# Substitutions in a minibinder against cytosolic iron-sulfur assembly component 2A

## The starting design

The starting design was an 81-residue helical minibinder directed at the metazoan protein cytosolic iron-sulfur assembly component 2A. All structures and outcomes described here were computed, and none was measured.

Target sequence: MERVSGLLSRTLNRVLWLSGLFERGAARQPRIMEEKALEVYDLIRTIRDPEKPNTLEELEVVSESCVEVQEINEEDYLVIIRFTPTVPHCSLATLIGLCLRVKLQRCLPFKHKLEIYISEGTHSTEEDINKQINDKERVAAAMENPNLREIVEQCVLEPD

Starting binder sequence: SSAEAEAMAERLRQLVAAVRANIDDDDLFEEFREVLYEFMDFVARNEVSDDAREFDDEAFQFFIKRLLYKRKRERARQQQQ

The two are predicted to dock like this:
């Protein structure tokens, strides 16, 4: 039997929802994960594309649905991002992946592990791209290249 | 085919040289970008010689360098306006 109808539209509704947390314990975790996913998205949506004068959001490379956050442990999170590159070329897709990684490593305020993928079926070599983007040694080596480092820096900088 | 890969590489070498000689020519840069994307896609889908793979990497590094030049030029224009 539900005590729902008379209480959902009133100020006391908040108190009764809190009292019912035992029945809805899982609901707090999805809400917290949704808030963290929006925080991640807010950081990556303004990243500029390496080629075009547009942000990743404007080009639909990323969207809110592309970001998932899962709790690994208390205060330790897994962030999963799937993006759709503007051109089906592995080197450019890898560059966008580096921009995502650099921006989040610097700016995300919570401890996380990061997995970045291109969307399934968008590129014939997607497995190779996903391997490169998620390989910490390759990421570090790429950031030692001055030209790659510079263009990544420019893409992740906030506009004036 | 092997002949197709060689023709793409030769055209790309000529475009790299032309872009270097005419660094401010945006139309030429766009032509270079289009041919580079075709070559990079071809190299990704096919078995190619080590020379072709090395040139692919070199052409991509030049492409990034020229992108940085274009972005620097455009940023300077915006600050002047």

The binder met the target with its second and third helices. From the second, Arg33 formed a salt bridge with the target's loop residue Glu51, Tyr37 hydrogen-bonded to Glu51 and lay against Leu92, and Met40 rested on His89.

From the third helix, Phe60 touched the target's Ser91, Phe63 and Leu67 flanked Glu51, and Gln61 hydrogen-bonded to Asn145. The binder's Ile64, Leu67 and Leu68 lined a target helix bearing Asn147, Leu148, Glu150 and Ile151. Its Arg71 hydrogen-bonded to the target's Gln154 and the backbone of Asp49 and Pro50, close to the like-charged Arg48.

Each round modified the reference, meaning the best design so far, and substitutions were kept only if the variant outperformed it.

## Round 1: Y37I+L68N

With Y37I+L68N, the modelled interface deteriorated. No reliable binding geometry emerged. Isoleucine lacks the hydroxyl that Tyr37 offered the target's Glu51, and asparagine put a polar amide where Leu68 had covered the target's Ile151. Either loss could have been responsible.

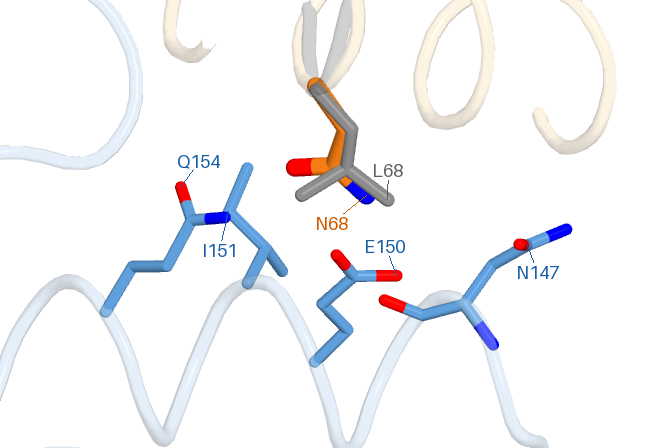
L68N overlaid on the reference pose near target Asn147, Glu150 and Ile151, with the old side chain gray, the new one orange and target residues blue. Throughout, dashed lines are the polar contacts of just the one model drawn; some don't hold up in repeat predictions, and the text doesn't count them.

## Round 2: Y37R+R75E

Y37R+R75E performed on a par with the reference in silico and was not kept. Arg37 replaced the tyrosine's hydrogen bond to the target's Glu51 with a salt bridge and leaned on Val87, but approached the positive Lys52. Glu75 gave up a marginal contact with the target's Gln154. Elsewhere, the binder's Lys72 paired with Glu150 while its Arg33 lost the salt bridge to Glu51, so gains and losses may have cancelled.

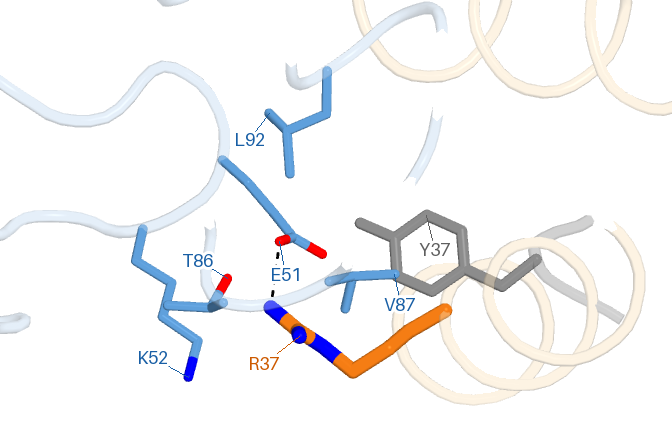
Y37R with target Glu51, Lys52, Val87 and Leu92.

## Round 3: R45K+L67M+L68I

R45K+L67M+L68I underperformed in silico, and the binder could not be placed with confidence. Arg45 had only grazed the target's Ser124, whereas both leucines had pressed on its Ile151. Methionine is more flexible than leucine, and isoleucine branches closer to the backbone, so these mild-looking exchanges may have spoiled the fit.

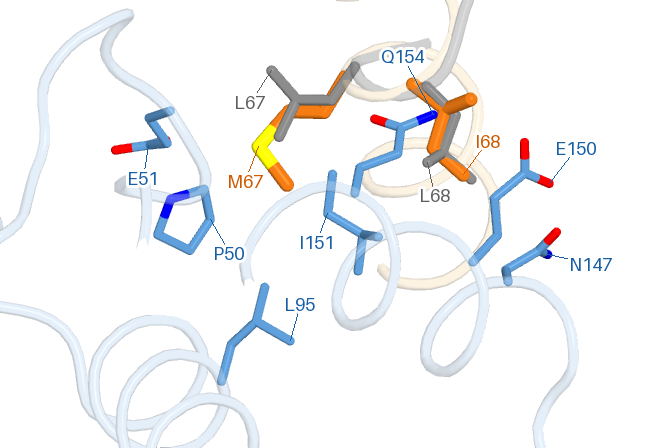
L67M and L68I with target Glu51, Asn147, Glu150 and Ile151.

## Round 4: F60L+Q61K+L68I

The modelled interface worsened under F60L+Q61K+L68I, leaving the pose uncertain. The variant removed the ring that lay on the target's Ser91, exchanged the amide bonded to Asn145 for a long cation, and reshaped the side chain over Ile151. These effects could not be separated.

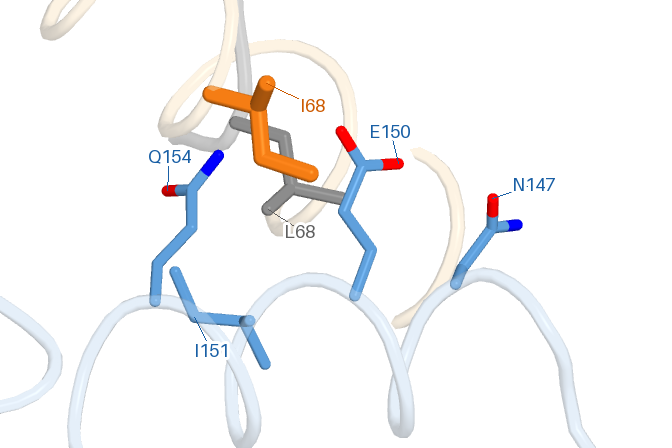
L68I with target Asn147, Glu150, Ile151 and Gln154.

## Round 5: Q61E+R71L+K72Q

Q61E+R71L+K72Q fell short of the reference in silico. No dependable complex was predicted. Leucine cannot make Arg71's hydrogen bonds to the target backbone and Gln154, and glutamate added a charge to the side chain facing the target's Asn145. The binder's Lys72 had had no stable partner to lose.

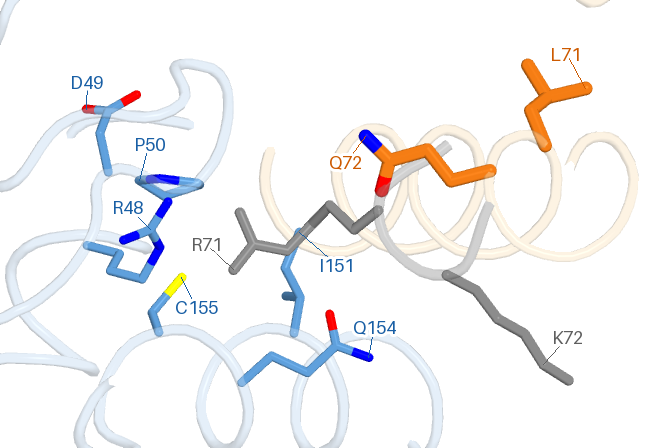
R71L and K72Q overlaid on the reference pose near target Asp49, Pro50 and Gln154.

## Round 6: A3P+L28A+R71L

After A3P+L28A+R71L, the modelled interface deteriorated and the binder's placement was unresolved. Of the replaced residues, only Arg71 had steadily engaged the target, which again cast suspicion on leucine there. However, a proline in the first helix or the loss of Leu28's bulk might have unsettled the binder's own fold.

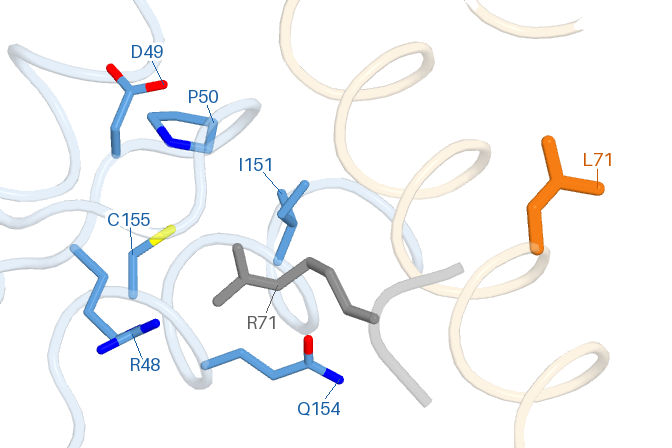
R71L overlaid on the reference pose near target Arg48, Asp49, Pro50 and Gln154.

## Round 7: M40Y+D41S+K65L

The M40Y+D41S+K65L variant underperformed in silico, without a convincing pose. Met40 had rested on the target's His89, where a large, rigid tyrosine may have been hard to accommodate. The binder's Asp41 had only brushed Pro88 and His89, and its Lys65 Asn147, so their contacts offered little explanation.

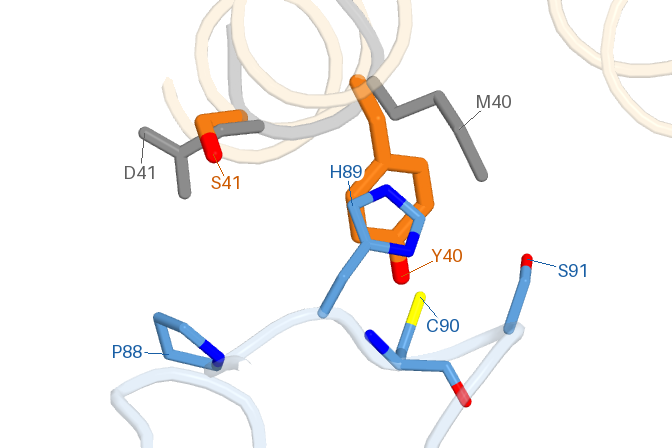
M40Y and D41S overlaid on the reference pose near target Pro88, His89, Cys90 and Ser91.

## Round 8: R45L+F63Q+R71Q

R45L+F63Q+R71Q gave a poorer modelled interface. The binder found no well-defined position. Glutamine took away Phe63's broad face against the target's Glu51 and shortened the side chain that had reached from position 71 to the target backbone. Leu45 removed a charge from the rim of the site.

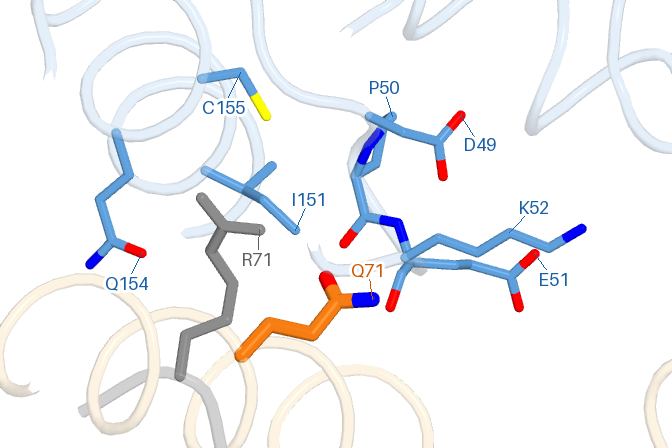
R71Q overlaid on the reference pose near target Asp49, Pro50, Ile151 and Gln154.

## Round 9: M40L+F60L+L68V

With M40L+F60L+L68V, the design underperformed in silico and its docking was unreliable. All the new side chains were hydrophobic, but they had less reach than those that had met the target's His89, Ser91 and Ile151. This suggested that shape mattered as well as nonpolar character.

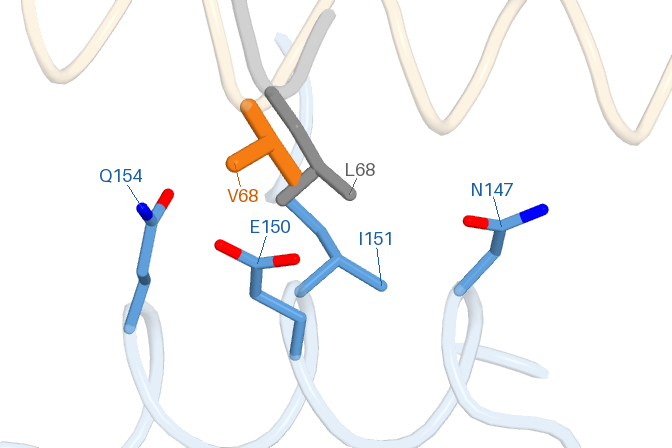
L68V with target Asn147, Glu150, Ile151 and Gln154.

## Round 10: M40Q+R71Q

M40Q+R71Q left the modelled interface about level, and the starting design remained the reference. Gln40 traded packing on the target's His89 for a hydrogen bond to Ser91. Gln71 lost the arginine's hydrogen bonds but also its repulsion with the target's Arg48. The binder's Ile64 gained contact with Ile151, and its Lys72 a salt bridge with Glu150. Arg71 was thus replaceable in this setting, which made R71Q a less likely sole cause of the round 8 result.

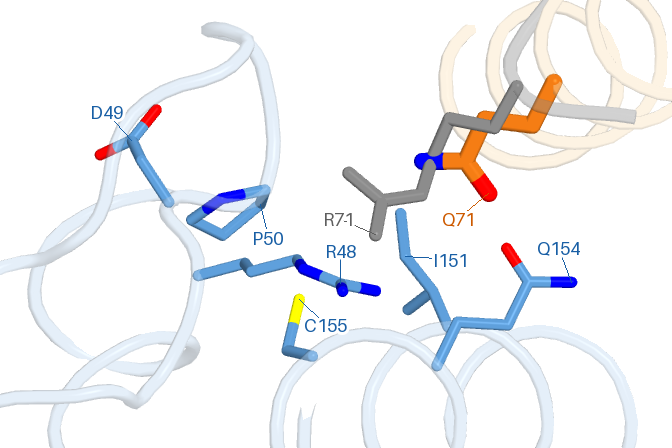
R71Q with target Arg48, Asp49, Pro50 and Gln154.

## Round 11: R33L+R45L+F60H

The modelled interface deteriorated with R33L+R45L+F60H, and no trustworthy arrangement was found. Leu33 could not form a salt bridge with the target's Glu51, and His60 offered Ser91 a smaller, more polar ring. Position 45 of the binder again lost its charge. Any of these may have contributed.

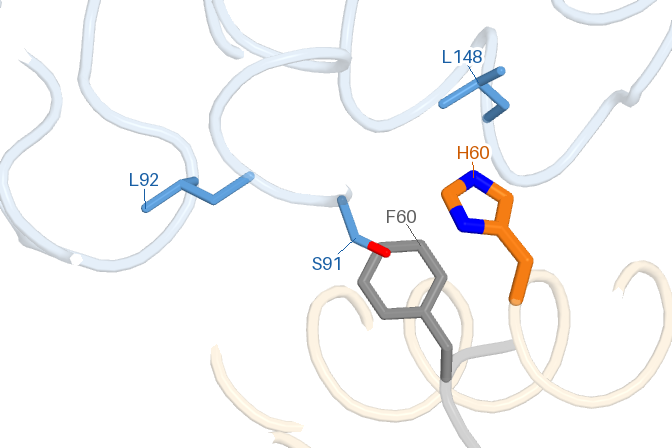
F60H with target Ser91, Leu92 and Leu148.

## Round 12: R33V+L68H

R33V+L68H did worse than the reference in silico. Its binding mode stayed undetermined. Valine has neither the length nor the charge to engage the target's Glu51 as Arg33 had, and histidine probably suited the target's nonpolar Ile151 less well than leucine.

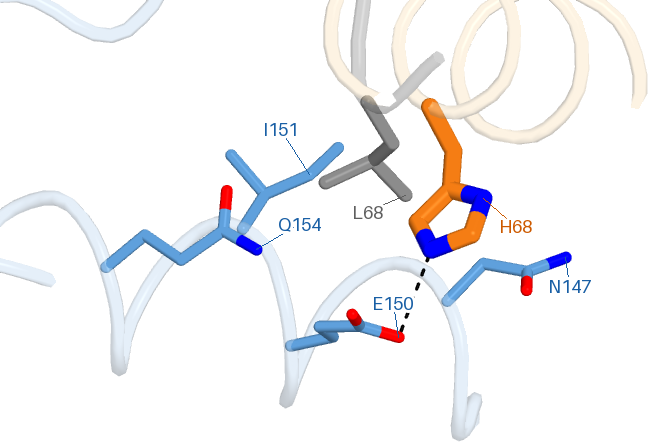
L68H with target Asn147, Glu150, Ile151 and Gln154.

## Round 13: I64L+K65S+R71L

Under I64L+K65S+R71L, the modelled interface declined and no pose was well supported. Moving the branch point at position 64 may have disturbed packing on the target's Asn147 and Leu148, while Ser65 shortened a peripheral side chain. Leu71, unlike the glutamine tolerated earlier, offered nothing polar to the target's backbone or Gln154.

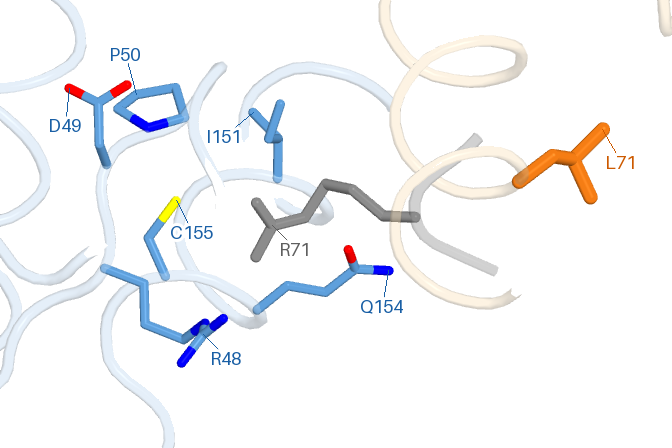
R71L overlaid on the reference pose near target Asp49, Pro50, Ile151 and Gln154.

## Round 14: D41A+F60L

D41A+F60L underperformed in silico, with no secure placement. Leucine at position 60 again accompanied a decline, perhaps because it covered the target's Ser91 less well than phenylalanine. Yet Asp41, despite its faint contact with the target's His89, had also been removed in round 7 and could not be dismissed.

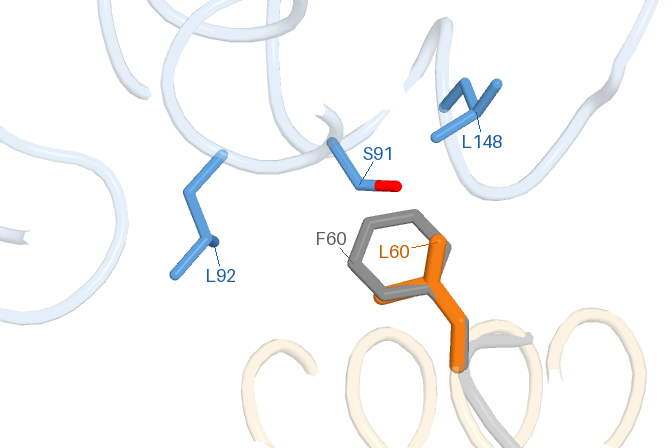
F60L overlaid on the reference pose near target Ser91, Leu92 and Leu148.

## Round 15: F60M+R75E

For F60M+R75E, the modelled interface deteriorated and the pose was doubtful. R75E had been tolerated alongside Y37R, so the loss of the ring against the target's Ser91 was the likelier cause, although that inference applied only with these neighbouring residues.

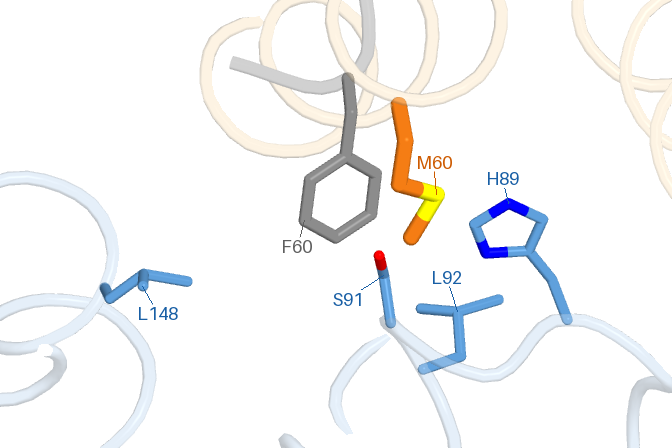
F60M with target His89, Ser91, Leu92 and Leu148.

## Round 16: A44M+Q61D

With A44M+Q61D, the modelled interface improved, and the variant became the reference. Ala44 had scarcely reached the target's Thr125, whereas Met44 extended across Cys90, Thr125, Asp128 and Ile129, apparently filling unused space. Asp61 kept the hydrogen bond to the target's Asn145 and added one to Asn147; a short carboxylate is well suited to accepting bonds from such amides. The binder's Ile64 also gained contact with Ile151. Neither substitution was tested alone, so neither could take the credit.

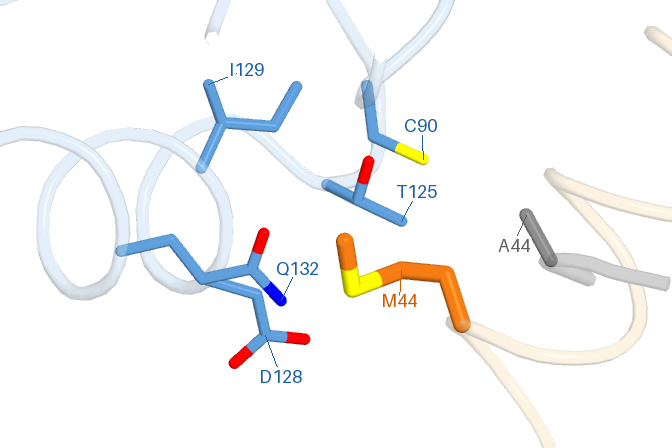
A44M with target Cys90, Thr125, Asp128 and Ile129.

## Round 17: D56A+F60M+F63W

D56A+F60M+F63W outperformed the new reference in silico by a wide margin and was carried forward. Trp63 kept the phenylalanine's contact with the target's Glu51 and spread its larger ring onto Ser91 and Leu95. Met60 still lay on Ser91, and position 56 had no stable target contact before or after.

Nearby, the binder's Tyr37 gained packing on Ser91, and its Asp41 settled against His89 and hydrogen-bonded to the backbone of Cys90. In exchange, the binder's Met40 lost contact with Ser91, and its Arg71 the bond to Pro50.

F60M had been part of a poorer variant in round 15. Here the tryptophan may have supplied the missing aromatic surface, with flexible methionine making room for it, though the individual contributions were not isolated.

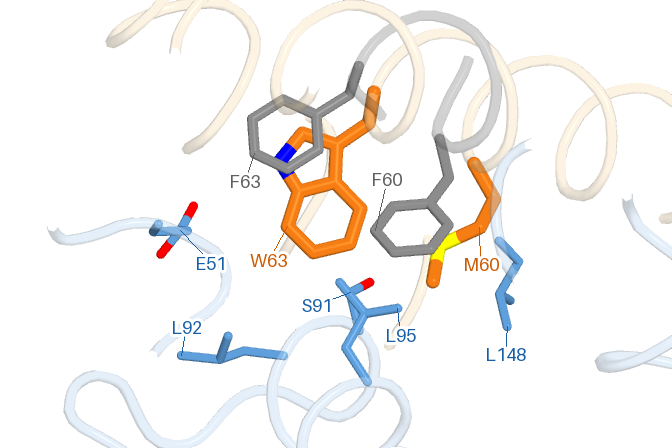
F63W and F60M with target Glu51, Ser91, Leu92 and Leu95.

## The final design

The best design overall carried A44M+D56A+F60M+Q61D+F63W. It far outperformed the starting design in silico, and its interface was predicted with confidence.

Final binder sequence: SSAEAEAMAERLRQLVAAVRANIDDDDLFEEFREVLYEFMDFVMRNEVSDDAREFADEAMDFWIKRLLYKRKRERARQQQQ

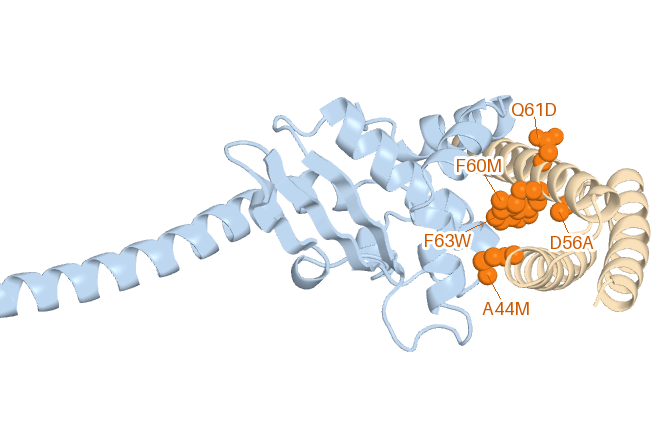
The whole final complex, with the target pale blue, the binder pale orange and side chains that differ from the start as orange spheres.

## What the target asks of a binder

The predictions favored large side chains around the target's Cys90 and Ser91. Binder Met44 reached Cys90, Asp128, Ile129 and Gln132, while Trp63 spanned Glu51, Ser91 and Leu95, with Met60 beside it. Along the target helix bearing Ile151, they favored keeping the binder's Ile64, Leu67 and Leu68.

Polar partners surrounded this packing. The target's Glu51 was served by Arg33 and by a hydrogen-bond donor at position 37, tyrosine or arginine. The binder's Asp41 suited His89 and the Cys90 backbone, and its Asp61 suited Asn145 and Asn147. Position 71, facing the target's Asp49 and Gln154, held arginine, with glutamine tolerated in one setting.

The predictions disfavored variants with aliphatic residues at binder positions 33, 37 or 71, any tested replacement of Leu68, or the loss of Phe60 without tryptophan at 63. Because the substitutions always came in groups, these preferences are inferences about combinations rather than rules for single residues.